Biochemist: The target is a Roadblock/LAMTOR2 domain-containing protein from Deinococcus, possibly just one domain of it: MQQIKGDRITSESQNYVSFDTGGLPLGIQKTLDAESVIISYDLRDYEGLYDQHREQILDLINSVALRHRQICFLIDRERLLICNKFYVSPETDALNLFTAQLQAIHDALLDYLTTVQEAPETAWLREARAAYLRQQPRPQA

The starting nanobody, numbered sequentially along its chain, is: EVQLVESGGGLVQTGDSLRLSCAASGSIDSLALWAWFRQAPGKQRELVARVFASGSAIYADFAKVRFTISRDTAKQTVYLQMSSLRPEDTAVYYCAVADIVNRYWGQGTQVTVSS

Here is the predicted structure of the unmutated complex.
Amino acid sequence: MQQIKGDRITSESQNYVSFDTGGLPLGIQKTLDAESVIISYDLRDYEGLYDQHREQILDLINSVALRHRQICFLIDRERLLICNKFYVSPETDALNLFTAQLQAIHDALLDYLTTVQEAPETAWLREARAAYLRQQPRPQA
Amino acid sequence: EVQLVESGGGLVQTGDSLRLSCAASGSIDSLALWAWFRQAPGKQRELVARVFASGSAIYADFAKVRFTISRDTAKQTVYLQMSSLRPEDTAVYYCAVADIVNRYWGQGTQVTVSS
């Protein structure tokens, strides 16, 4: 079986491929036993921020998630996982289904990114990130 | 090189309608998000509406009833239909496009609503 290679592929195994999509890791995983596919973005958006800003972070994530109800937004402290899972059967037009699911998660990701980067109501997050990064020691050479 | 050019702005009276258009020169990712923002004098720029590649749209609260965003992907154009205009809608309206990496902004078009 030939594998597709390109500038954006960052990891590959028999059932998993990851890509660099504009500096963000996109993962695509096929499960072995259920013939399902998981498309995911795994973001470390809240490093050092979760404990002090828990309520605001959860409110922010929920507000975006309500606009994309077919997409899972899961937060584990400093990590945000944006993902969906869907099943493929022999009767399924797999290309059309995969394309639709990729478009849906891409819409959710762009909504999230533009909200946290540009919306006035999320300015507190940009300020908190800047403050946290200024406090971090530089790595040793 | 991508440039966004807004059109359709102008001076109108309270209660009037306007349709804004924004077209891209150069190639835009077909999955990109298109949006309208506005900025009144002395105020921060605010979202009016955005439309995703799927065709779904998000509106600011002030826009939900009176404004409609739409896009024509083949023409690389976004529209904002504005109805029942009020003096507080007076602002420079900006077209914006975003993909994962790139952000593009238009020069803006002035909309002025007289009482």

Structural biologist: Nothing here is measured in a lab; both the structures and the effect of each replacement are computed predictions.

Biochemist: The first round makes R50Y in the binder's CDR2 and I100L in its CDR3. What happens?

Structural biologist: The modelled interaction gets much weaker, so the starting design stays. The binder's R50 had a salt bridge to the target's D111 and a hydrogen bond to T114, while I100 lay against the target's T21, G22, L24, H106 and L109. The variant has no reliable placement. Tyrosine gives up the charge and leucine moves a branch point, so either could be responsible.

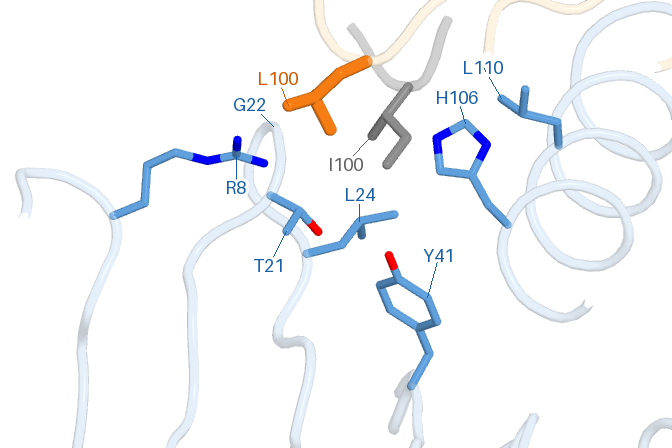
I100L, overlaid on the earlier pose near the target's T21, G22, L24 and H106, with the old side chain gray, the new one orange and target residues blue. Only one of the repeated predictions is pictured each time, with dashes for its possible hydrogen bonds; the text counts only contacts that most of the models share.

Biochemist: What about L31F and L33A, both in CDR1?

Structural biologist: That pair ranks better and becomes the running best. F31 keeps leucine's contacts with the target's Q103 and H106 and adds L102, while A33 only grazes L110, which the binder's F52 now meets instead of H68. The binder's R50 switches its salt bridge from D111 to E118, and R103 loses its own to E118. The larger ring may cover the helix more fully, but the replacements share the credit.

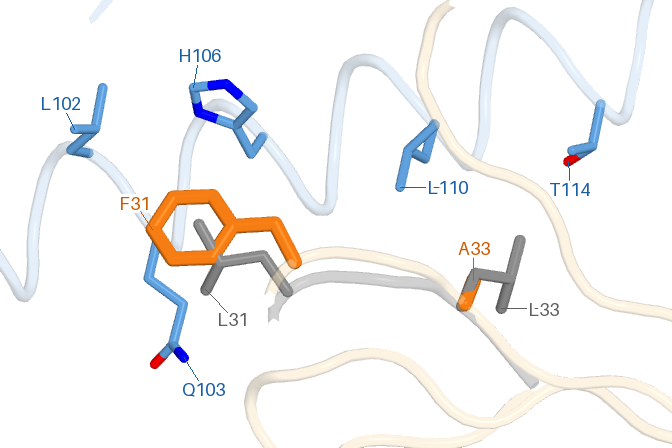
L31F and L33A beside the target's L102, Q103, H106 and L110.

Biochemist: How do F52Y in CDR2 and R103M in CDR3 fare?

Structural biologist: Far worse than the running best. F52 rested on the target's D107, L110 and D111, and R103 hydrogen-bonded to the target's Q117. No trustworthy pose emerges for the variant. The added hydroxyl may not fit, and methionine cannot donate arginine's hydrogen bond.

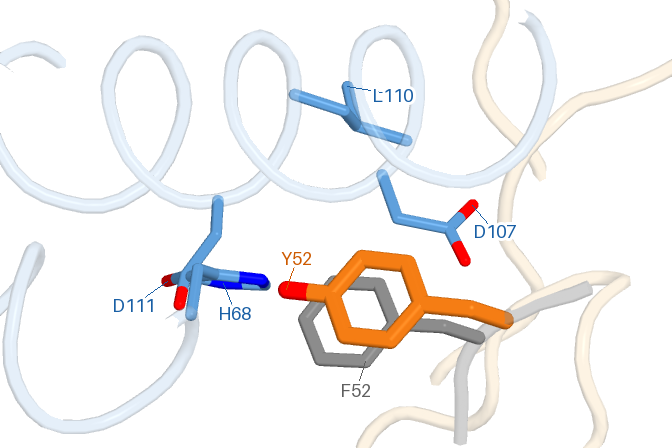
F52Y with the target's H68, D107, L110 and D111.

Biochemist: And the neighbouring replacements F52I and A53Y?

Structural biologist: They weaken the modelled interaction sharply and are dropped. The pose is too uncertain to read new contacts from. Isoleucine lacks the flat face that F52 laid on the helix, and tyrosine may need more room than there is at A53, which just brushed the target's Q103 and D107.

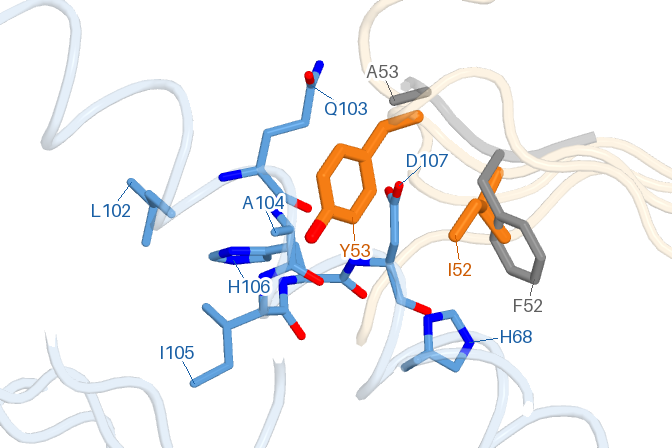
A53Y and F52I, overlaid on the earlier pose near the target's H68, Q103 and D107.

Biochemist: Suppose F31L restores the leucine, alongside A53G.

Structural biologist: The design ranks better, and both replacements carry forward. L31 gives up the target's L102 but stays on Q103 and H106, adding a backbone hydrogen bond to H106. G53 makes a backbone hydrogen bond to D107, and the binder's I100 trades H106 for G22. Losing the methyl may let CDR2 settle closer, though its effect is not isolated.

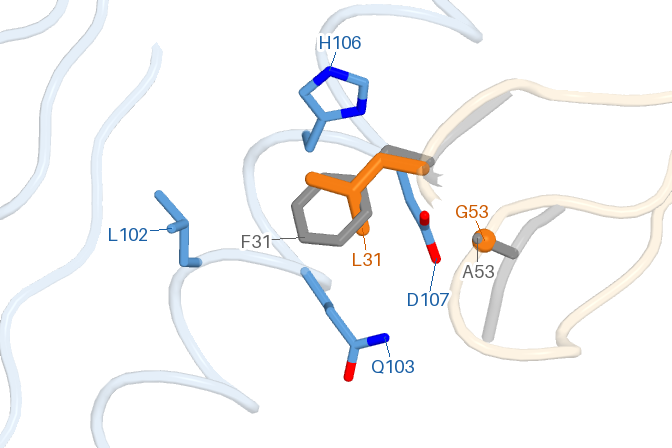
F31L and A53G with the target's L102, Q103, H106 and D107.

Biochemist: What comes of R50L with S54K, both in CDR2?

Structural biologist: A much weaker modelled interaction, so the running best stands. R50 engaged the target's T114 and E118, and S54 touched Q103 and hydrogen-bonded to D107. The variant cannot be placed with confidence. Leucine cannot form a salt bridge, and lysine, although opposite in charge to D107, may be too long for serine's spot.

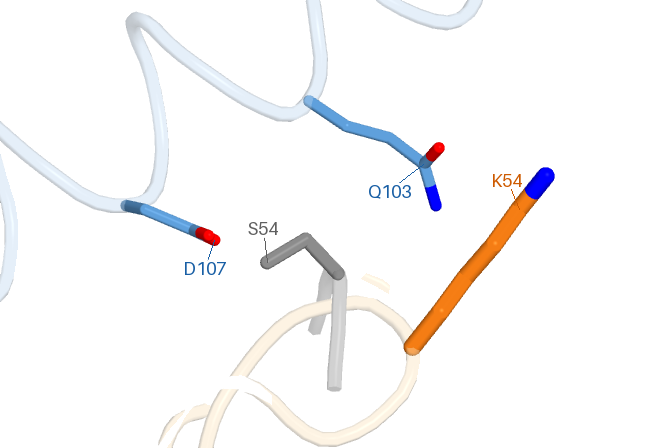
S54K, overlaid on the earlier pose beside the target's Q103 and D107.

Biochemist: The next round brings A33F in CDR1 and S56F in CDR2.

Structural biologist: It ranks far worse and is not kept. A33 lightly touched the target's L110, and S56 lightly touched D107. With both rings added, no dependable pose is found. A light contact need not mean spare room, and a greasy ring is a poor partner for aspartate, though either replacement could be the problem.

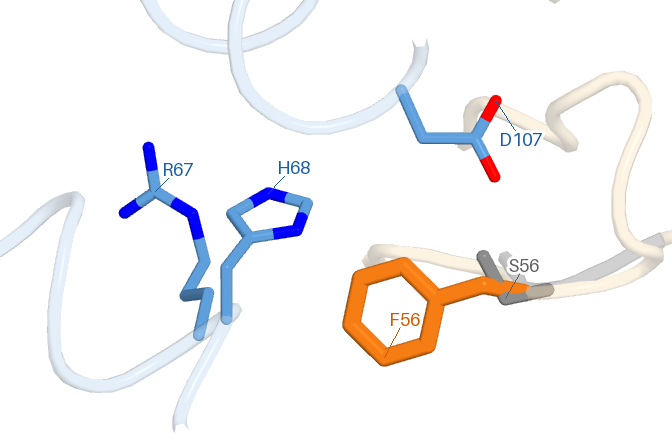
S56F near the target's R67, H68 and D107.

Biochemist: Do A98L and R103L in CDR3 change things?

Structural biologist: The modelled interaction becomes far weaker, leaving the running best in place. A98 skimmed the target's L110 and T114, and R103 bonded to Q117. The new pose is unreliable, so I can only infer crowding at 98, a missed polar contact at 103, or both.

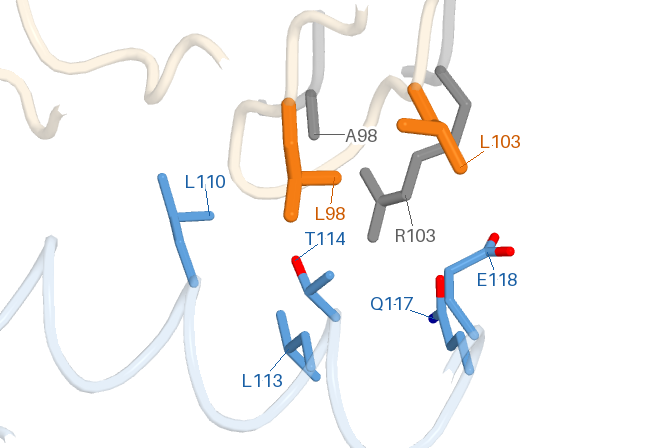
A98L and R103L with the target's L110, T114, Q117 and E118.

Biochemist: What if R103L comes with G53H instead?

Structural biologist: That also ranks far worse and is set aside. L103 lies against the target's Q117 without the hydrogen bond, and H53 only grazes Q103 and D107, losing glycine's backbone bond. The binder's F37 gains a contact with E118, while I100 leaves G22. Loose contact seems a poor exchange for those hydrogen bonds.

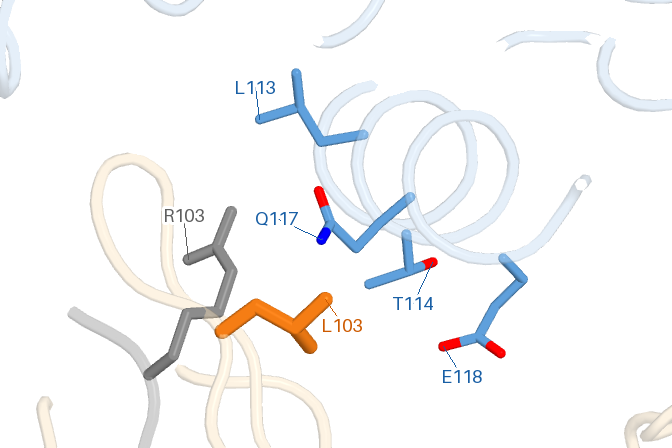
R103L beside the target's L113, T114, Q117 and E118.

Biochemist: How about A33S together with G53K?

Structural biologist: The running best stays, because the modelled interaction weakens greatly. S33 sits more closely on the target's L110 and K53 leans on Q103, but the backbone bond to D107 goes, as does I100's contact with G22. A large side chain at 53 may hold the loop off the aspartate, and serine is a polar neighbour for leucine.

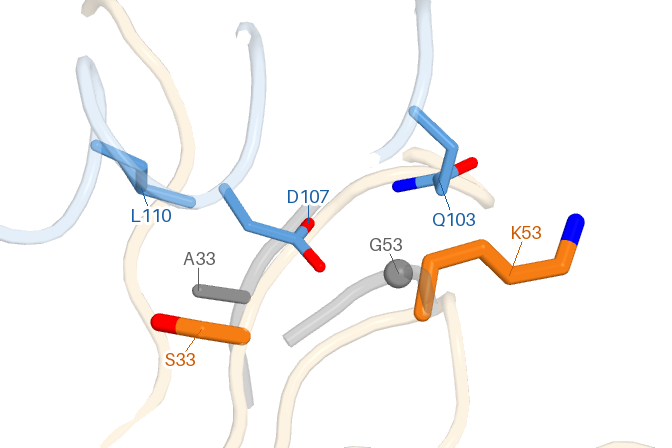
G53K and A33S with the target's Q103, D107 and L110.

Biochemist: F52I appears again, now with R103N. What is the result?

Structural biologist: It ranks far below the running best, which is retained. There is no credible pose to inspect. The ring that covered the target's D107, L110 and D111 is gone, and asparagine, though polar, may be too short to reach Q117. Neither loss is tested alone.

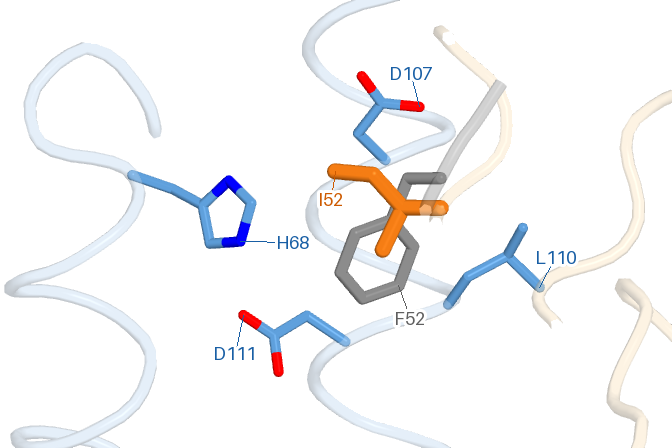
F52I near the target's H68, D107, L110 and D111.

Biochemist: What do S54N in CDR2 and I100K in CDR3 do?

Structural biologist: They make the modelled interaction much weaker and are discarded. N54 still hydrogen-bonds to the target's D107 but leaves Q103. K100 keeps T21, L24 and L109, swaps G22 for H106 and adds a hydrogen bond to T21. The contacts alone do not explain the drop; burying a charge among leucines may be costly.

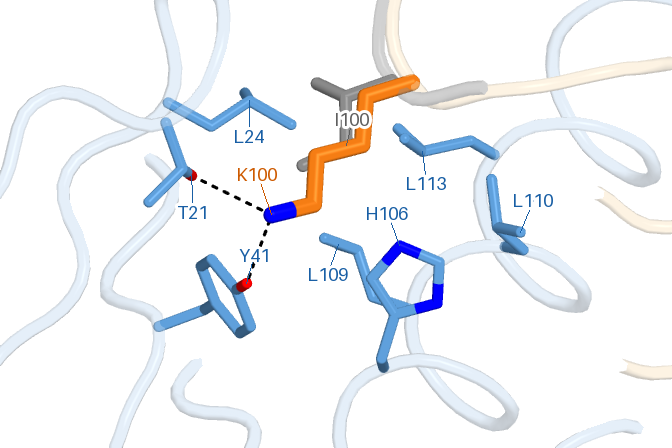
I100K among the target's T21, L24, H106 and L109.

Biochemist: And L31F paired with D99E in CDR3?

Structural biologist: The modelled interaction gets stronger, making this the running best. F31 loses the backbone bond to the target's H106 but spreads over I4, L102, Q103 and H106. D99 only brushed L110, whereas E99 forms a salt bridge with the target's K5, plausibly thanks to its extra methylene. Elsewhere in the binder, A33 settles onto L110, S54 adds a backbone bond to D107, and I100 leaves G22. Either replacement may contribute.

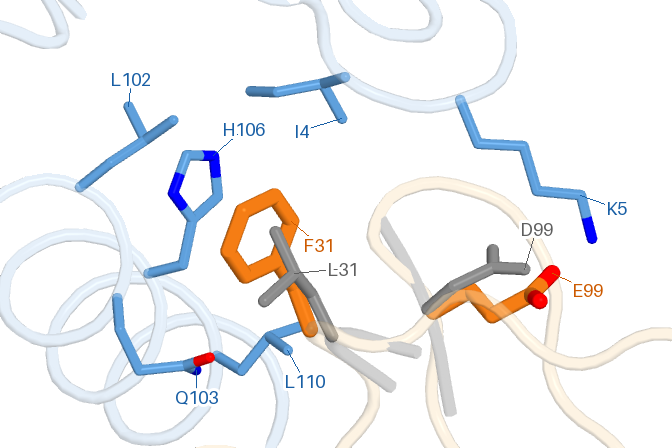
L31F and D99E with the target's I4, K5, L102, Q103 and H106.

Biochemist: Where do I28E in CDR1 and I100Q in CDR3 land?

Structural biologist: Far worse in the ranking, so neither is kept. I28 hardly met the target's K5, and I100 nestled against T21, L24 and L109. Glutamate might seem to suit that lysine, but the variant has no convincing pose. Glutamine's amide may be ill suited to the largely nonpolar patch around position 100.

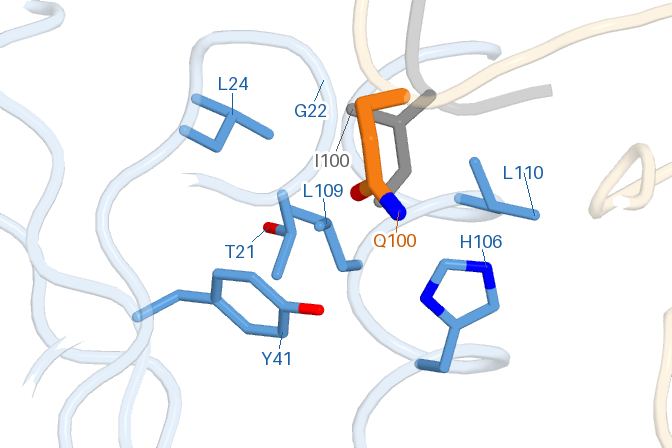
I100Q near the target's T21, L24, Y41 and L109.

Biochemist: What about going back with F31L and G53A?

Structural biologist: The ranking is about the same, and the running best holds. L31 loses the target's I4 and L102 but regains the backbone bond to H106. A53 touches Q103 and keeps the backbone bond to D107, so that bond does not require glycine. The binder's I100 gains H106, while S56 loses a hydrogen bond to D107 and R103 a salt bridge to E118. Gains and losses seem to balance.

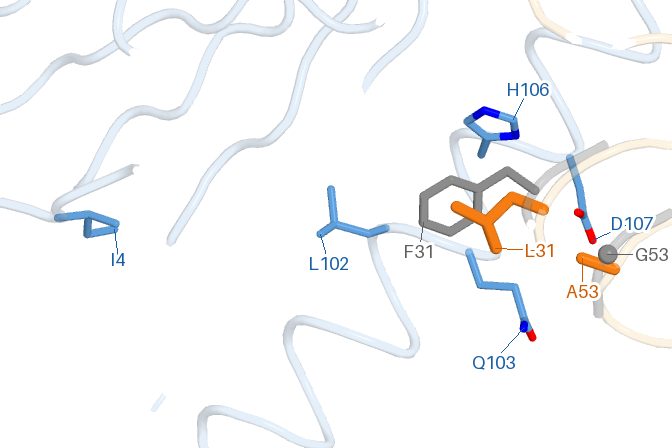
F31L and G53A beside the target's I4, L102, Q103, H106 and D107.

Biochemist: How does F31H with R50Y turn out?

Structural biologist: The modelled interaction is far weaker, and the pair is dropped. F31 covered the target's I4, L102, Q103 and H106, and R50 lay on T114 while pairing with E118. The variant's placement is uncertain. Histidine is more polar than phenylalanine, and tyrosine again removes the charge at 50, so both are suspects.

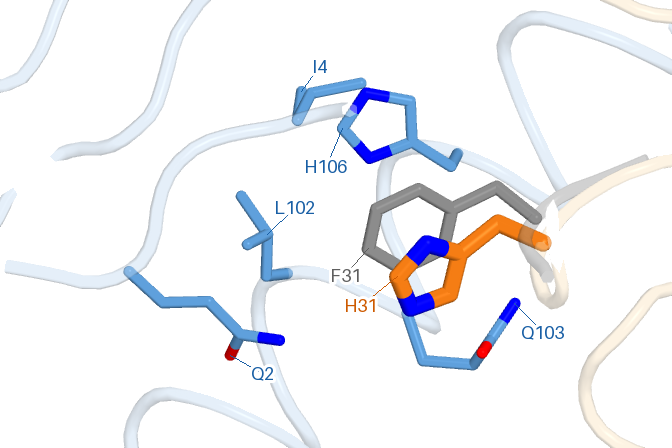
F31H, overlaid on the earlier pose near the target's I4, L102, Q103 and H106.

Biochemist: Which design is best overall?

Structural biologist: The one carrying L31F, L33A, A53G and D99E, which ranks far better than the start and has a confidently predicted interface: EVQLVESGGGLVQTGDSLRLSCAASGSIDSFAAWAWFRQAPGKQRELVARVFGSGSAIYADFAKVRFTISRDTAKQTVYLQMSSLRPEDTAVYYCAVAEIVNRYWGQGTQVTVSS

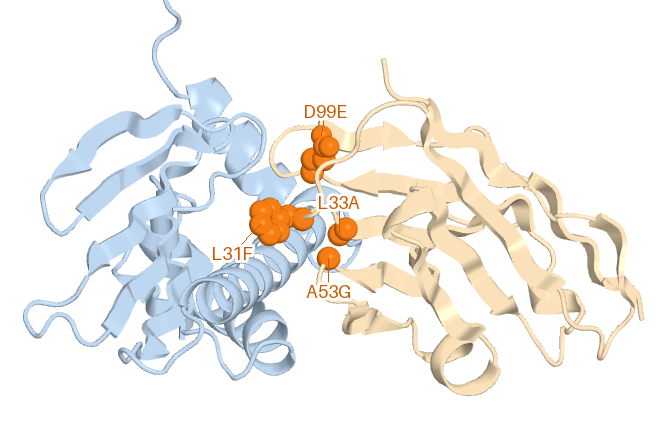
The whole final complex, with the target pale blue, the binder pale orange and the side chains that differ from the start as orange spheres.

Biochemist: So what does this target want from a binder?

Structural biologist: The predictions favor nonpolar side chains along the target's helix from L102 to E118, with polar partners at specific points. On the binder, that means phenylalanine or leucine at 31 against the target's Q103 and H106, phenylalanine at 52 over D107, L110 and D111, and isoleucine at 100 against T21, L24 and L109, with V101 on G22. Alanine suits position 33, beside L110.

The target's D107 takes hydrogen bonds from a compact CDR2, with glycine or alanine at 53 and serines at 54 and 56. The binder's R50 and R103 pair with E118, R103 also bonds to Q117, and E99 meets K5.

The predictions argue against large side chains at 53, added bulk at 54, 56 or 98, and replacing R50, F52, I100 or R103. Every replacement came in a pair, so these are patterns across rounds, and the effect of any single one remains an inference.